Antibody Fv variants against a Bradyrhizobium DUF2188 domain-containing protein

The target is a DUF2188 domain-containing protein from Bradyrhizobium: MAGVQYFVTRYKGQWAVSLKDVYSGPYATEQEAIGVAVESAHEQGQAGNDAQVLVQGHDNRFRSEWVYGCDPYPPG

The starting antibody Fv, numbered sequentially along each chain, is: VH: EVQLVESGGGLVQPGGSLRLSCATSGFTFSTDFMSWVRQAPGKGLVWIGEVNPSGSTINYTPSLKDQFTISRDNAKNTLYLQMNSLRAEDTAVYYCTRRSLRPSSDGFKYVFYWGQGTLVTVSS VL: DIQMTQSPSSLSASVGDRVTITCRASQDVWIFLNWYQQKPGKAPKLLIYYISTLQSGVPSRFSGSGSGTDFTFTISSLQPEDIATYYCQQRRYGPKTFGQGTKLEIK

Predicted starting complex, target first:
Amino acid sequence: MAGVQYFVTRYKGQWAVSLKDVYSGPYATEQEAIGVAVESAHEQGQAGNDAQVLVQGHDNRFRSEWVYGCDPYPPG
Amino acid sequence: EVQLVESGGGLVQPGGSLRLSCATSGFTFSTDFMSWVRQAPGKGLVWIGEVNPSGSTINYTPSLKDQFTISRDNAKNTLYLQMNSLRAEDTAVYYCTRRSLRPSSDGFKYVFYWGQGTLVTVSS
Amino acid sequence: DIQMTQSPSSLSASVGDRVTITCRASQDVWIFLNWYQQKPGKAPKLLIYYISTLQSGVPSRFSGSGSGTDFTFTISSLQPEDIATYYCQQRRYGPKTFGQGTKLEIK
Repeated sequence: MAGVQYFVTRYKGQWAVSLKDVYSGPYATEQEAIGVAVESAHEQGQAGNDAQVLVQGHDNRFRSEWVYGCDPYPPG
Repeated sequence: EVQLVESGGGLVQPGGSLRLSCATSGFTFSTDFMSWVRQAPGKGLVWIGEVNPSGSTINYTPSLKDQFTISRDNAKNTLYLQMNSLRAEDTAVYYCTRRSLRPSSDGFKYVFYWGQGTLVTVSS
Repeated sequence: DIQMTQSPSSLSASVGDRVTITCRASQDVWIFLNWYQQKPGKAPKLLIYYISTLQSGVPSRFSGSGSGTDFTFTISSLQPEDIATYYCQQRRYGPKTFGQGTKLEIK
């Protein structure tokens, strides 16, 4: 199966998670949004897909936050 | 429609063994996490363990790990619980559960389904 | 293991009352906190996930809040069909432990 990329983005003072055109949120904190994205990415990886989570930083650039198969689950 | 149907419960003597089954339909079994949860009569819920989609990773409540074995047969869409060395404290309703967190057109959908349970009674 | 402590263990309230149940985790569970309803003789049913997100089909009188280790479940106006036992569950780390439950009765 093709890999999937989850994006954690700022949304009107809160946070949202997106995969392609599908959105989830808002979430009050970056940590909460990351948690949702990582759980969904982990389920994708457990189902046989490559998956990763990217987070919008203060400079509006995205950083790699979590990669299935490289980073531990649960994170932290 | 999603169905989770537990079977294999009944009366068993202390020290005995029993294998529970959870037959599933209405979803793609091979892509979801499955788990077992039990509830002694009049008591709270106790998480037993879970198995990942492929069956390669199984996590247990540590105190139950040596007594219970979880497995799945993706060809038969069936989850199993092997219970050994049963004691009176293992008397409970045993529930099969399914969970998934997947993107959909309506956002990310968290799905958590319970079967109706099967009663195991451990008594002399 | 993360211990989940619910309070109170039981309560009675009248139809129309605001009902509040608390759940305390022994460690930070982030957003991974669910609430379940179990009516007498039935399997549990998920009401709330990720602390405050209502499952599809769940009435808006149910709500959840909190963070980290301290969580609150609220019924804004108790209805007769809300007689049940309510459980919290943490899902951040295994084992994915439940609180001991809160039995809710109508006065």

All structures and effects on binding described here are computed predictions, not measurements.

With H:F33N + L:D28T in place, the binder is predicted to hold the target more loosely (H: and L: mark the binder's heavy and light chains, and unprefixed residues are the target's). H:Phe33 in CDR-H1 lies against Glu43 and Gln46 on the target's helix, while L:Asp28 in CDR-L1 makes no lasting contact. The variant cannot be placed reliably, so neither replacement can be singled out. The starting sequence remains the working design.

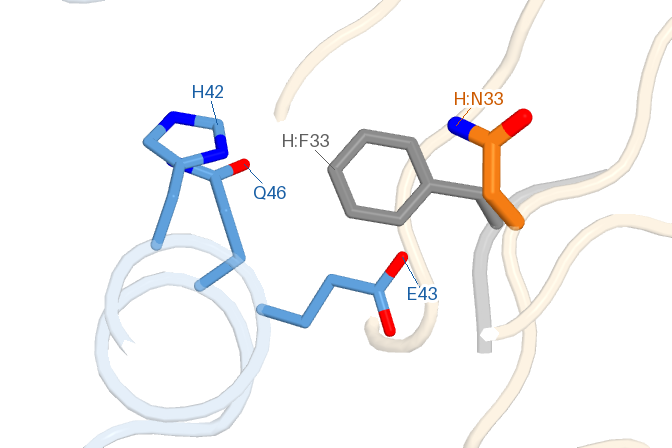
H:F33N near the target's His42, Glu43 and Gln46, with the old side chain in gray, the new one in orange and target residues in blue. These views use one predicted model apiece and draw its polar contacts as dashes; the text goes by what most predictions agree on, which may be fewer bonds.

For predicted binding, H:N52I + L:W30N is very harmful. H:Asn52 in CDR-H2 hydrogen-bonds to Gln46, which an isoleucine side chain cannot do. L:Trp30 in CDR-L1 spans Gln31 and Gly35 on the helix and Pro75 in the C-terminal loop, a surface too broad for asparagine to cover. Either loss could matter, but the modelled complex is too uncertain to tell, and both are dropped.

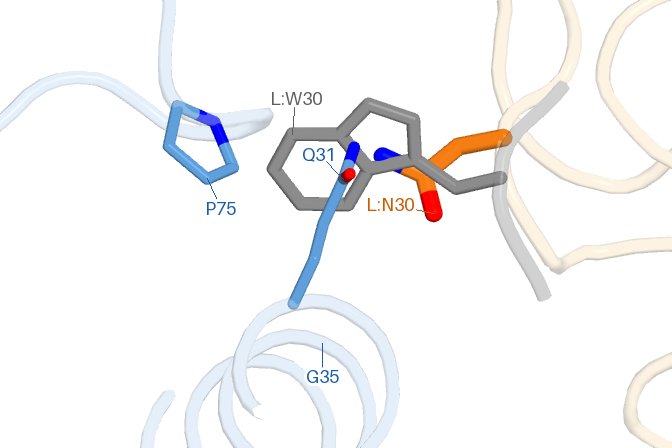
L:W30N with the target's Gln31, Gly35 and Pro75.

Carrying H:P103L, the binder is about level with the working design in predicted binding. H:Pro103 in CDR-H3 touches Leu19 and Val22 on the target's strands. Leucine keeps Leu19 but not Val22, and elsewhere H:Thr31 leaves Ala47 and H:Leu101 leaves Glu39. This hydrophobic patch seems to accept either nonpolar residue, and proline stays.

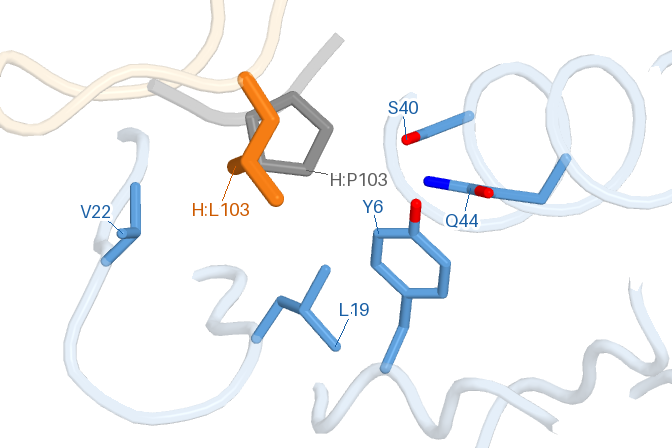
H:P103L among the target's Tyr6, Leu19, Val22, Ser40 and Gln44.

The L:R92Y variant's modelled grip is much tighter than before. L:Arg92 in CDR-L3 only grazes Pro74 and Pro75, whereas tyrosine rests against Pro74 and hydrogen-bonds to the backbone of Pro75. Aromatic rings pair well with proline, which probably explains the better fit to this loop. L:Trp30 also reaches Gly76, and H:Pro103 trades Val22 for Tyr6. The gain comes even though L:Arg91 loses its salt bridge to Glu39, and this variant becomes the working design.

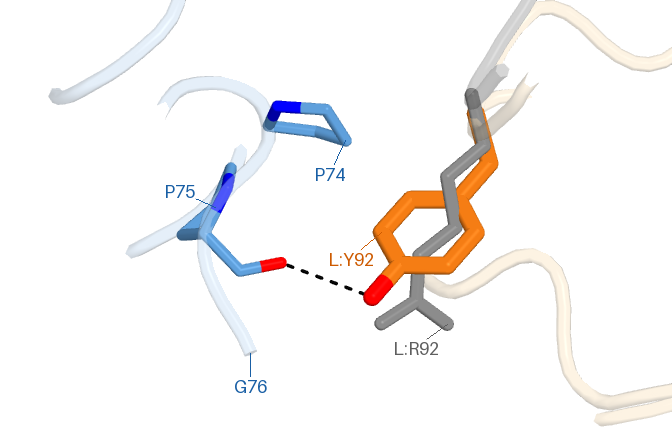
L:R92Y beside the target's Pro74, Pro75 and Gly76.

H:L101T + L:Y50K reads as a large loss in predicted affinity. H:Leu101 in CDR-H3 lies over Glu39 and Ser40, with its backbone hydrogen-bonded to Glu43. L:Tyr50 in CDR-L2 covers Val36 and hydrogen-bonds to Glu39. Threonine offers less nonpolar surface than leucine, and lysine, though complementary to glutamate in charge, has no ring to lay on Val36. With no dependable structure these explanations stay tentative, and neither replacement is kept.

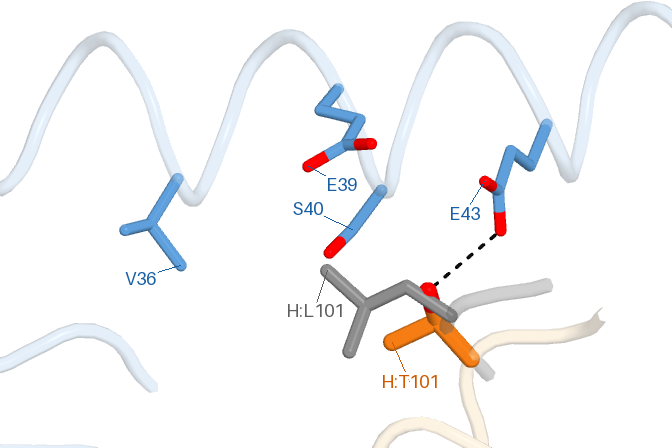
H:L101T with the target's Val36, Glu39, Ser40 and Glu43.

Against the working design, H:F108L + L:F32H is computed to bind less well. H:Phe108 in CDR-H3 nestles among Tyr6, Val17, Leu19, Val22, Tyr23 and Ser24 on the strands, while leucine reaches only Ser24 and Ser40. In CDR-L1, L:His32 keeps the contact L:Phe32 had with Glu39 but gives up Gly35. The H:Pro103 contact with Tyr6 and the L:Trp30 contact with Gly76 also go. Both smaller side chains cover less of the target, so both may contribute, and the pair is set aside.

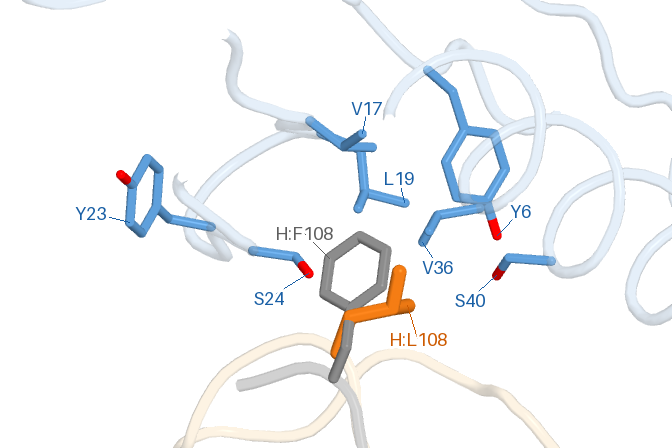
H:F108L among the target's Tyr6, Val17, Leu19, Tyr23, Ser24, Val36 and Ser40.

Once H:F33Y + H:R99S is introduced, the binder is expected to bind about as before. H:Tyr33 only brushes His42 and Gln46, where phenylalanine sat against both and against Glu43. Serine abolishes the salt bridges from H:Arg99 in CDR-H3 to Glu39 and Glu43. Meanwhile L:Arg91 regains Glu39 and H:Phe108 picks up Val36, although H:Pro103 leaves Tyr6. These shifts may compensate, or the original contacts may simply be worth little. The working design is unchanged.

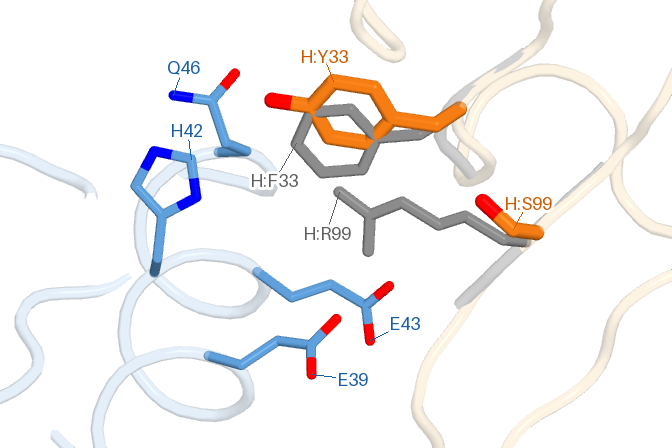
H:F33Y + H:R99S with the target's Glu39, His42, Glu43 and Gln46.

For binding in the model, H:F108Y is harmful. Tyrosine retains most of phenylalanine's neighbors but loses Leu19, and H:Pro103 moves from Tyr6 to Val22. These changes are modest and do not fully explain the result. One possibility is that the added hydroxyl is poorly accommodated in a largely hydrophobic site. Phenylalanine stays.

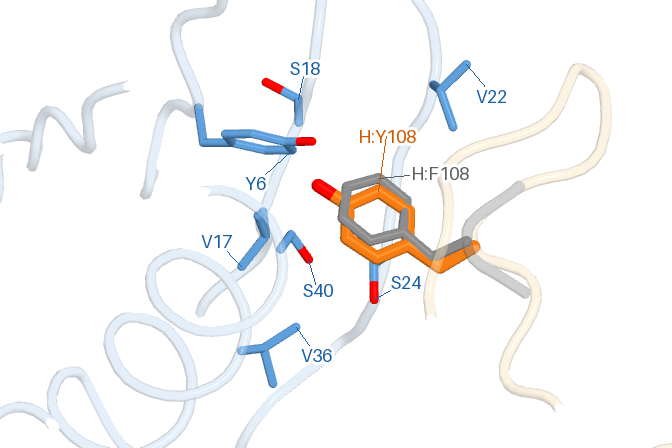
H:F108Y among the target's Tyr6, Val17, Ser18, Val22, Ser24, Val36 and Ser40.

Carrying H:P103L + L:F32Y, the binder improves on the working design in predicted binding. L:Tyr32 preserves the ring contacts with Gly35 and Glu39 and adds a hydrogen bond to the backbone of Gly35, which glycine's lack of a side chain leaves accessible. L:Ile31 now touches Gly35 too. H:Leu103 meets Leu19 and Val22, where proline met Tyr6 and Leu19. Since H:P103L alone made little difference in an earlier background, the tyrosine is the likelier contributor, though it is not tested alone. Both are carried forward.

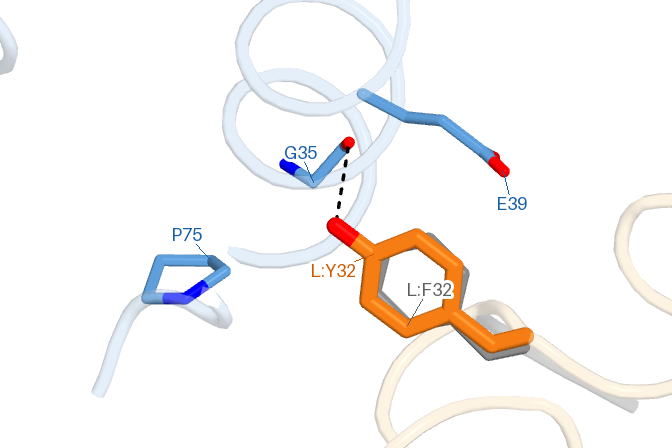
L:F32Y beside the target's Gly35, Glu39 and Pro75.

The L:I31Y variant's predicted grip is much looser than before. L:Ile31 in CDR-L1 fits against Tyr27 and the helix residues Glu32, Gly35 and Val36. Tyrosine keeps only Glu32 of these and touches Gln31 instead, while H:Phe108 loses Val22. The site appears to suit a compact, branched side chain, with the long ring unable to occupy the same space. Isoleucine is retained.

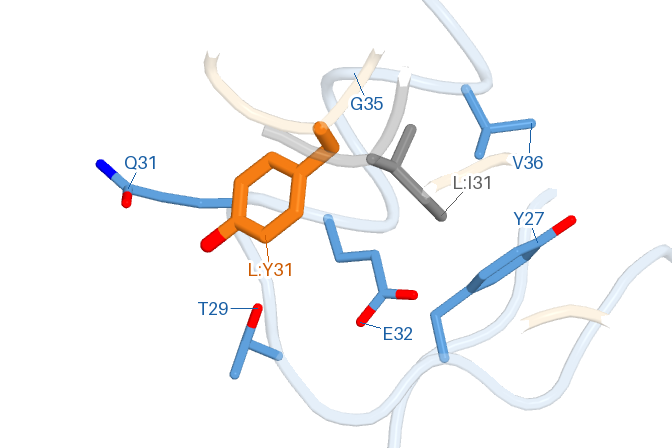
L:I31Y with the target's Tyr27, Thr29, Gln31, Glu32, Gly35 and Val36.

H:F33N + H:F108W probably makes no real difference to predicted affinity. H:Asn33 loses steady contact with the target, although H:Asn52 settles more closely against Gln46. H:Trp108 keeps Val17, Val22, Ser24 and Val36, exchanging Tyr6 for Ser40. A larger aromatic therefore seems to fit, and H:Phe33 is dispensable in this combination, though a gain at one position could mask a loss at the other. Neither replacement is adopted.

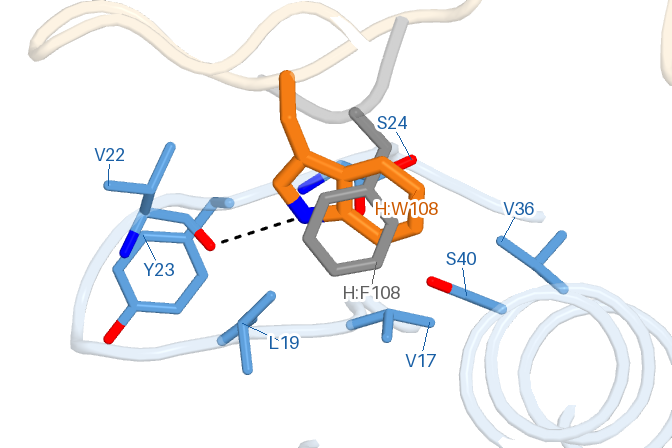
H:F108W among the target's Val17, Leu19, Val22, Tyr23, Ser24, Val36 and Ser40.

Compared with the working design, H:P53Y + L:I31L comes out weaker in the prediction. In CDR-H2, H:Tyr53 keeps proline's contact with Gln46 and extends to Ala47. L:Leu31 holds Glu32 and Gly35 but loses Tyr27 and Val36, the same partners that tyrosine lost at this position. That suggests isoleucine's shape matters beyond its hydrophobicity, although H:P53Y may share responsibility. The pair is not kept.

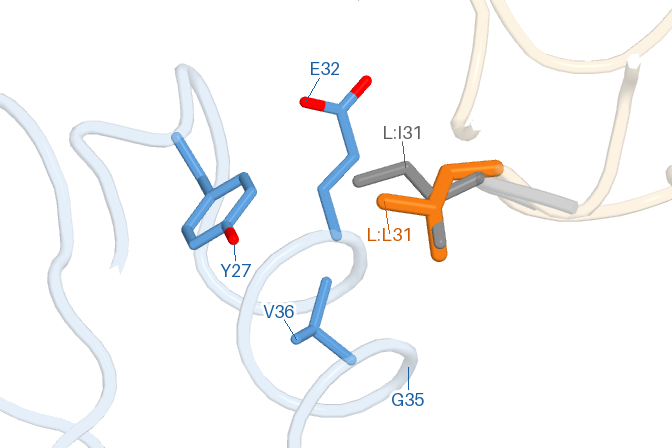
L:I31L with the target's Tyr27, Glu32, Gly35 and Val36.

With H:N52R + L:Y50E, the binder is predicted to bind far more loosely. Glutamate replaces a ring that covers Val36 and hydrogen-bonds to Glu39, and would probably be repelled by that acid. Arginine puts a long, charged side chain where H:Asn52 hydrogen-bonds to Gln46. No trustworthy arrangement emerges to separate these effects, and the working design stands.

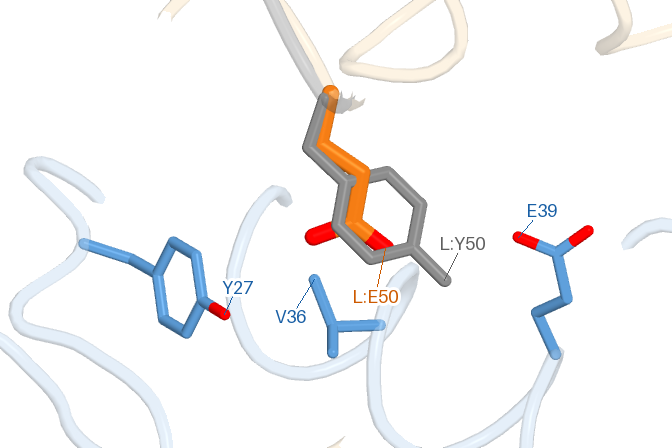
L:Y50E near the target's Tyr27, Val36 and Glu39, with the variant superimposed on the earlier design's pose.

For computed binding, H:P53M + L:Y50H is beneficial. Flexible H:Met53 lies along Glu43 as well as Gln46. L:His50 makes less close contact with Glu39 than tyrosine did, but still hydrogen-bonds to it and still covers Val36. Unlike lysine or glutamate, histidine keeps a ring that can also donate a hydrogen bond, which may be why it is accepted. H:Arg99 loses its salt bridge to Glu39, and H:Phe108 loses Val22. The gain cannot be assigned to either replacement, and both enter the working design.

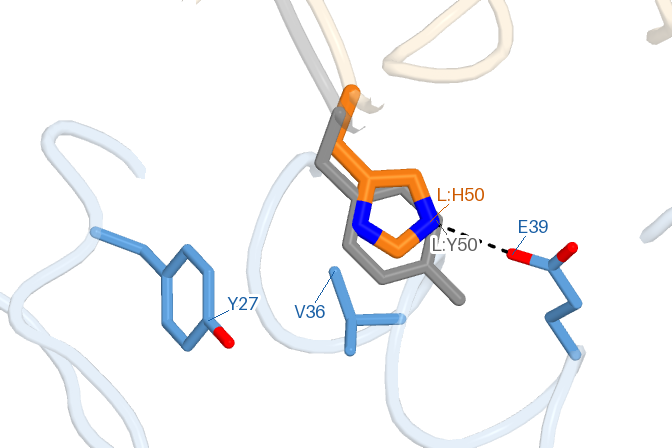
L:Y50H beside the target's Tyr27, Val36 and Glu39.

Carrying H:F108H + L:W30N, the binder is severely impaired in predicted binding. H:Phe108 had bridged the strands and helix through Tyr6, Val17, Ser24, Val36 and Ser40, and L:Trp30 had covered Gln31, Gly35, Pro75 and Gly76. Neither new residue holds a stable contact, the binder shifts on the target, and L:Tyr32 loses its contact with Pro75. Swapping two large hydrophobic rings for smaller polar groups plausibly removes anchors on both chains. Both replacements are discarded.

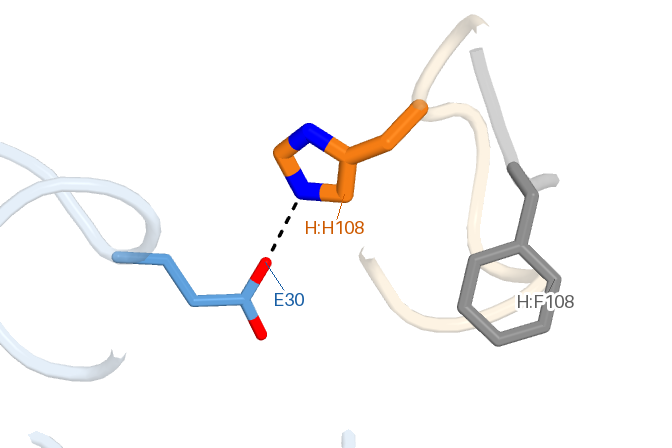
H:F108H with the target's Glu30, showing the previous binder superimposed on the variant's pose.

The best design overall carries H:P53M + H:P103L + L:F32Y + L:Y50H + L:R92Y. It has a confidently modelled interface and is predicted to bind far better than the start.

Its sequence is: VH: EVQLVESGGGLVQPGGSLRLSCATSGFTFSTDFMSWVRQAPGKGLVWIGEVNMSGSTINYTPSLKDQFTISRDNAKNTLYLQMNSLRAEDTAVYYCTRRSLRLSSDGFKYVFYWGQGTLVTVSS VL: DIQMTQSPSSLSASVGDRVTITCRASQDVWIYLNWYQQKPGKAPKLLIYHISTLQSGVPSRFSGSGSGTDFTFTISSLQPEDIATYYCQQRYYGPKTFGQGTKLEIK

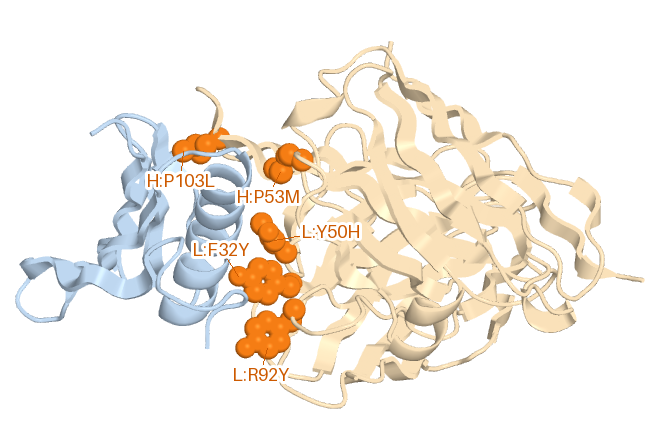
The whole final complex, with the target in pale blue, the binder in pale orange and side chains that differ from the start as orange spheres.

The predictions favor a binder that follows the helix from Gln31 to Gln46 while holding the strands with CDR-H3 and the C-terminal prolines with the light chain. The clearest preferences, each from a single replacement, are L:Tyr92 against Pro74 and Pro75, L:Ile31 against Tyr27 and Val36, and H:Phe108 between strands and helix. Tryptophan may also serve at H:108, and H:103 accepts proline or leucine.

Paired replacements give softer support for a broad aromatic at L:30, tyrosine at L:32 to reach the Gly35 backbone, and a hydrogen-bonding ring at L:50 facing Val36 and Glu39. They also favor keeping H:Leu101 and H:Asn52, with methionine at H:53. H:Phe33 and the salt bridges from H:Arg99 and L:Arg91 appear more negotiable, despite the acidic helix. The predictions argue against tyrosine at L:31 or H:108 and, less directly, against leucine at L:31, lysine or glutamate at L:50, and smaller side chains at L:30 or H:108.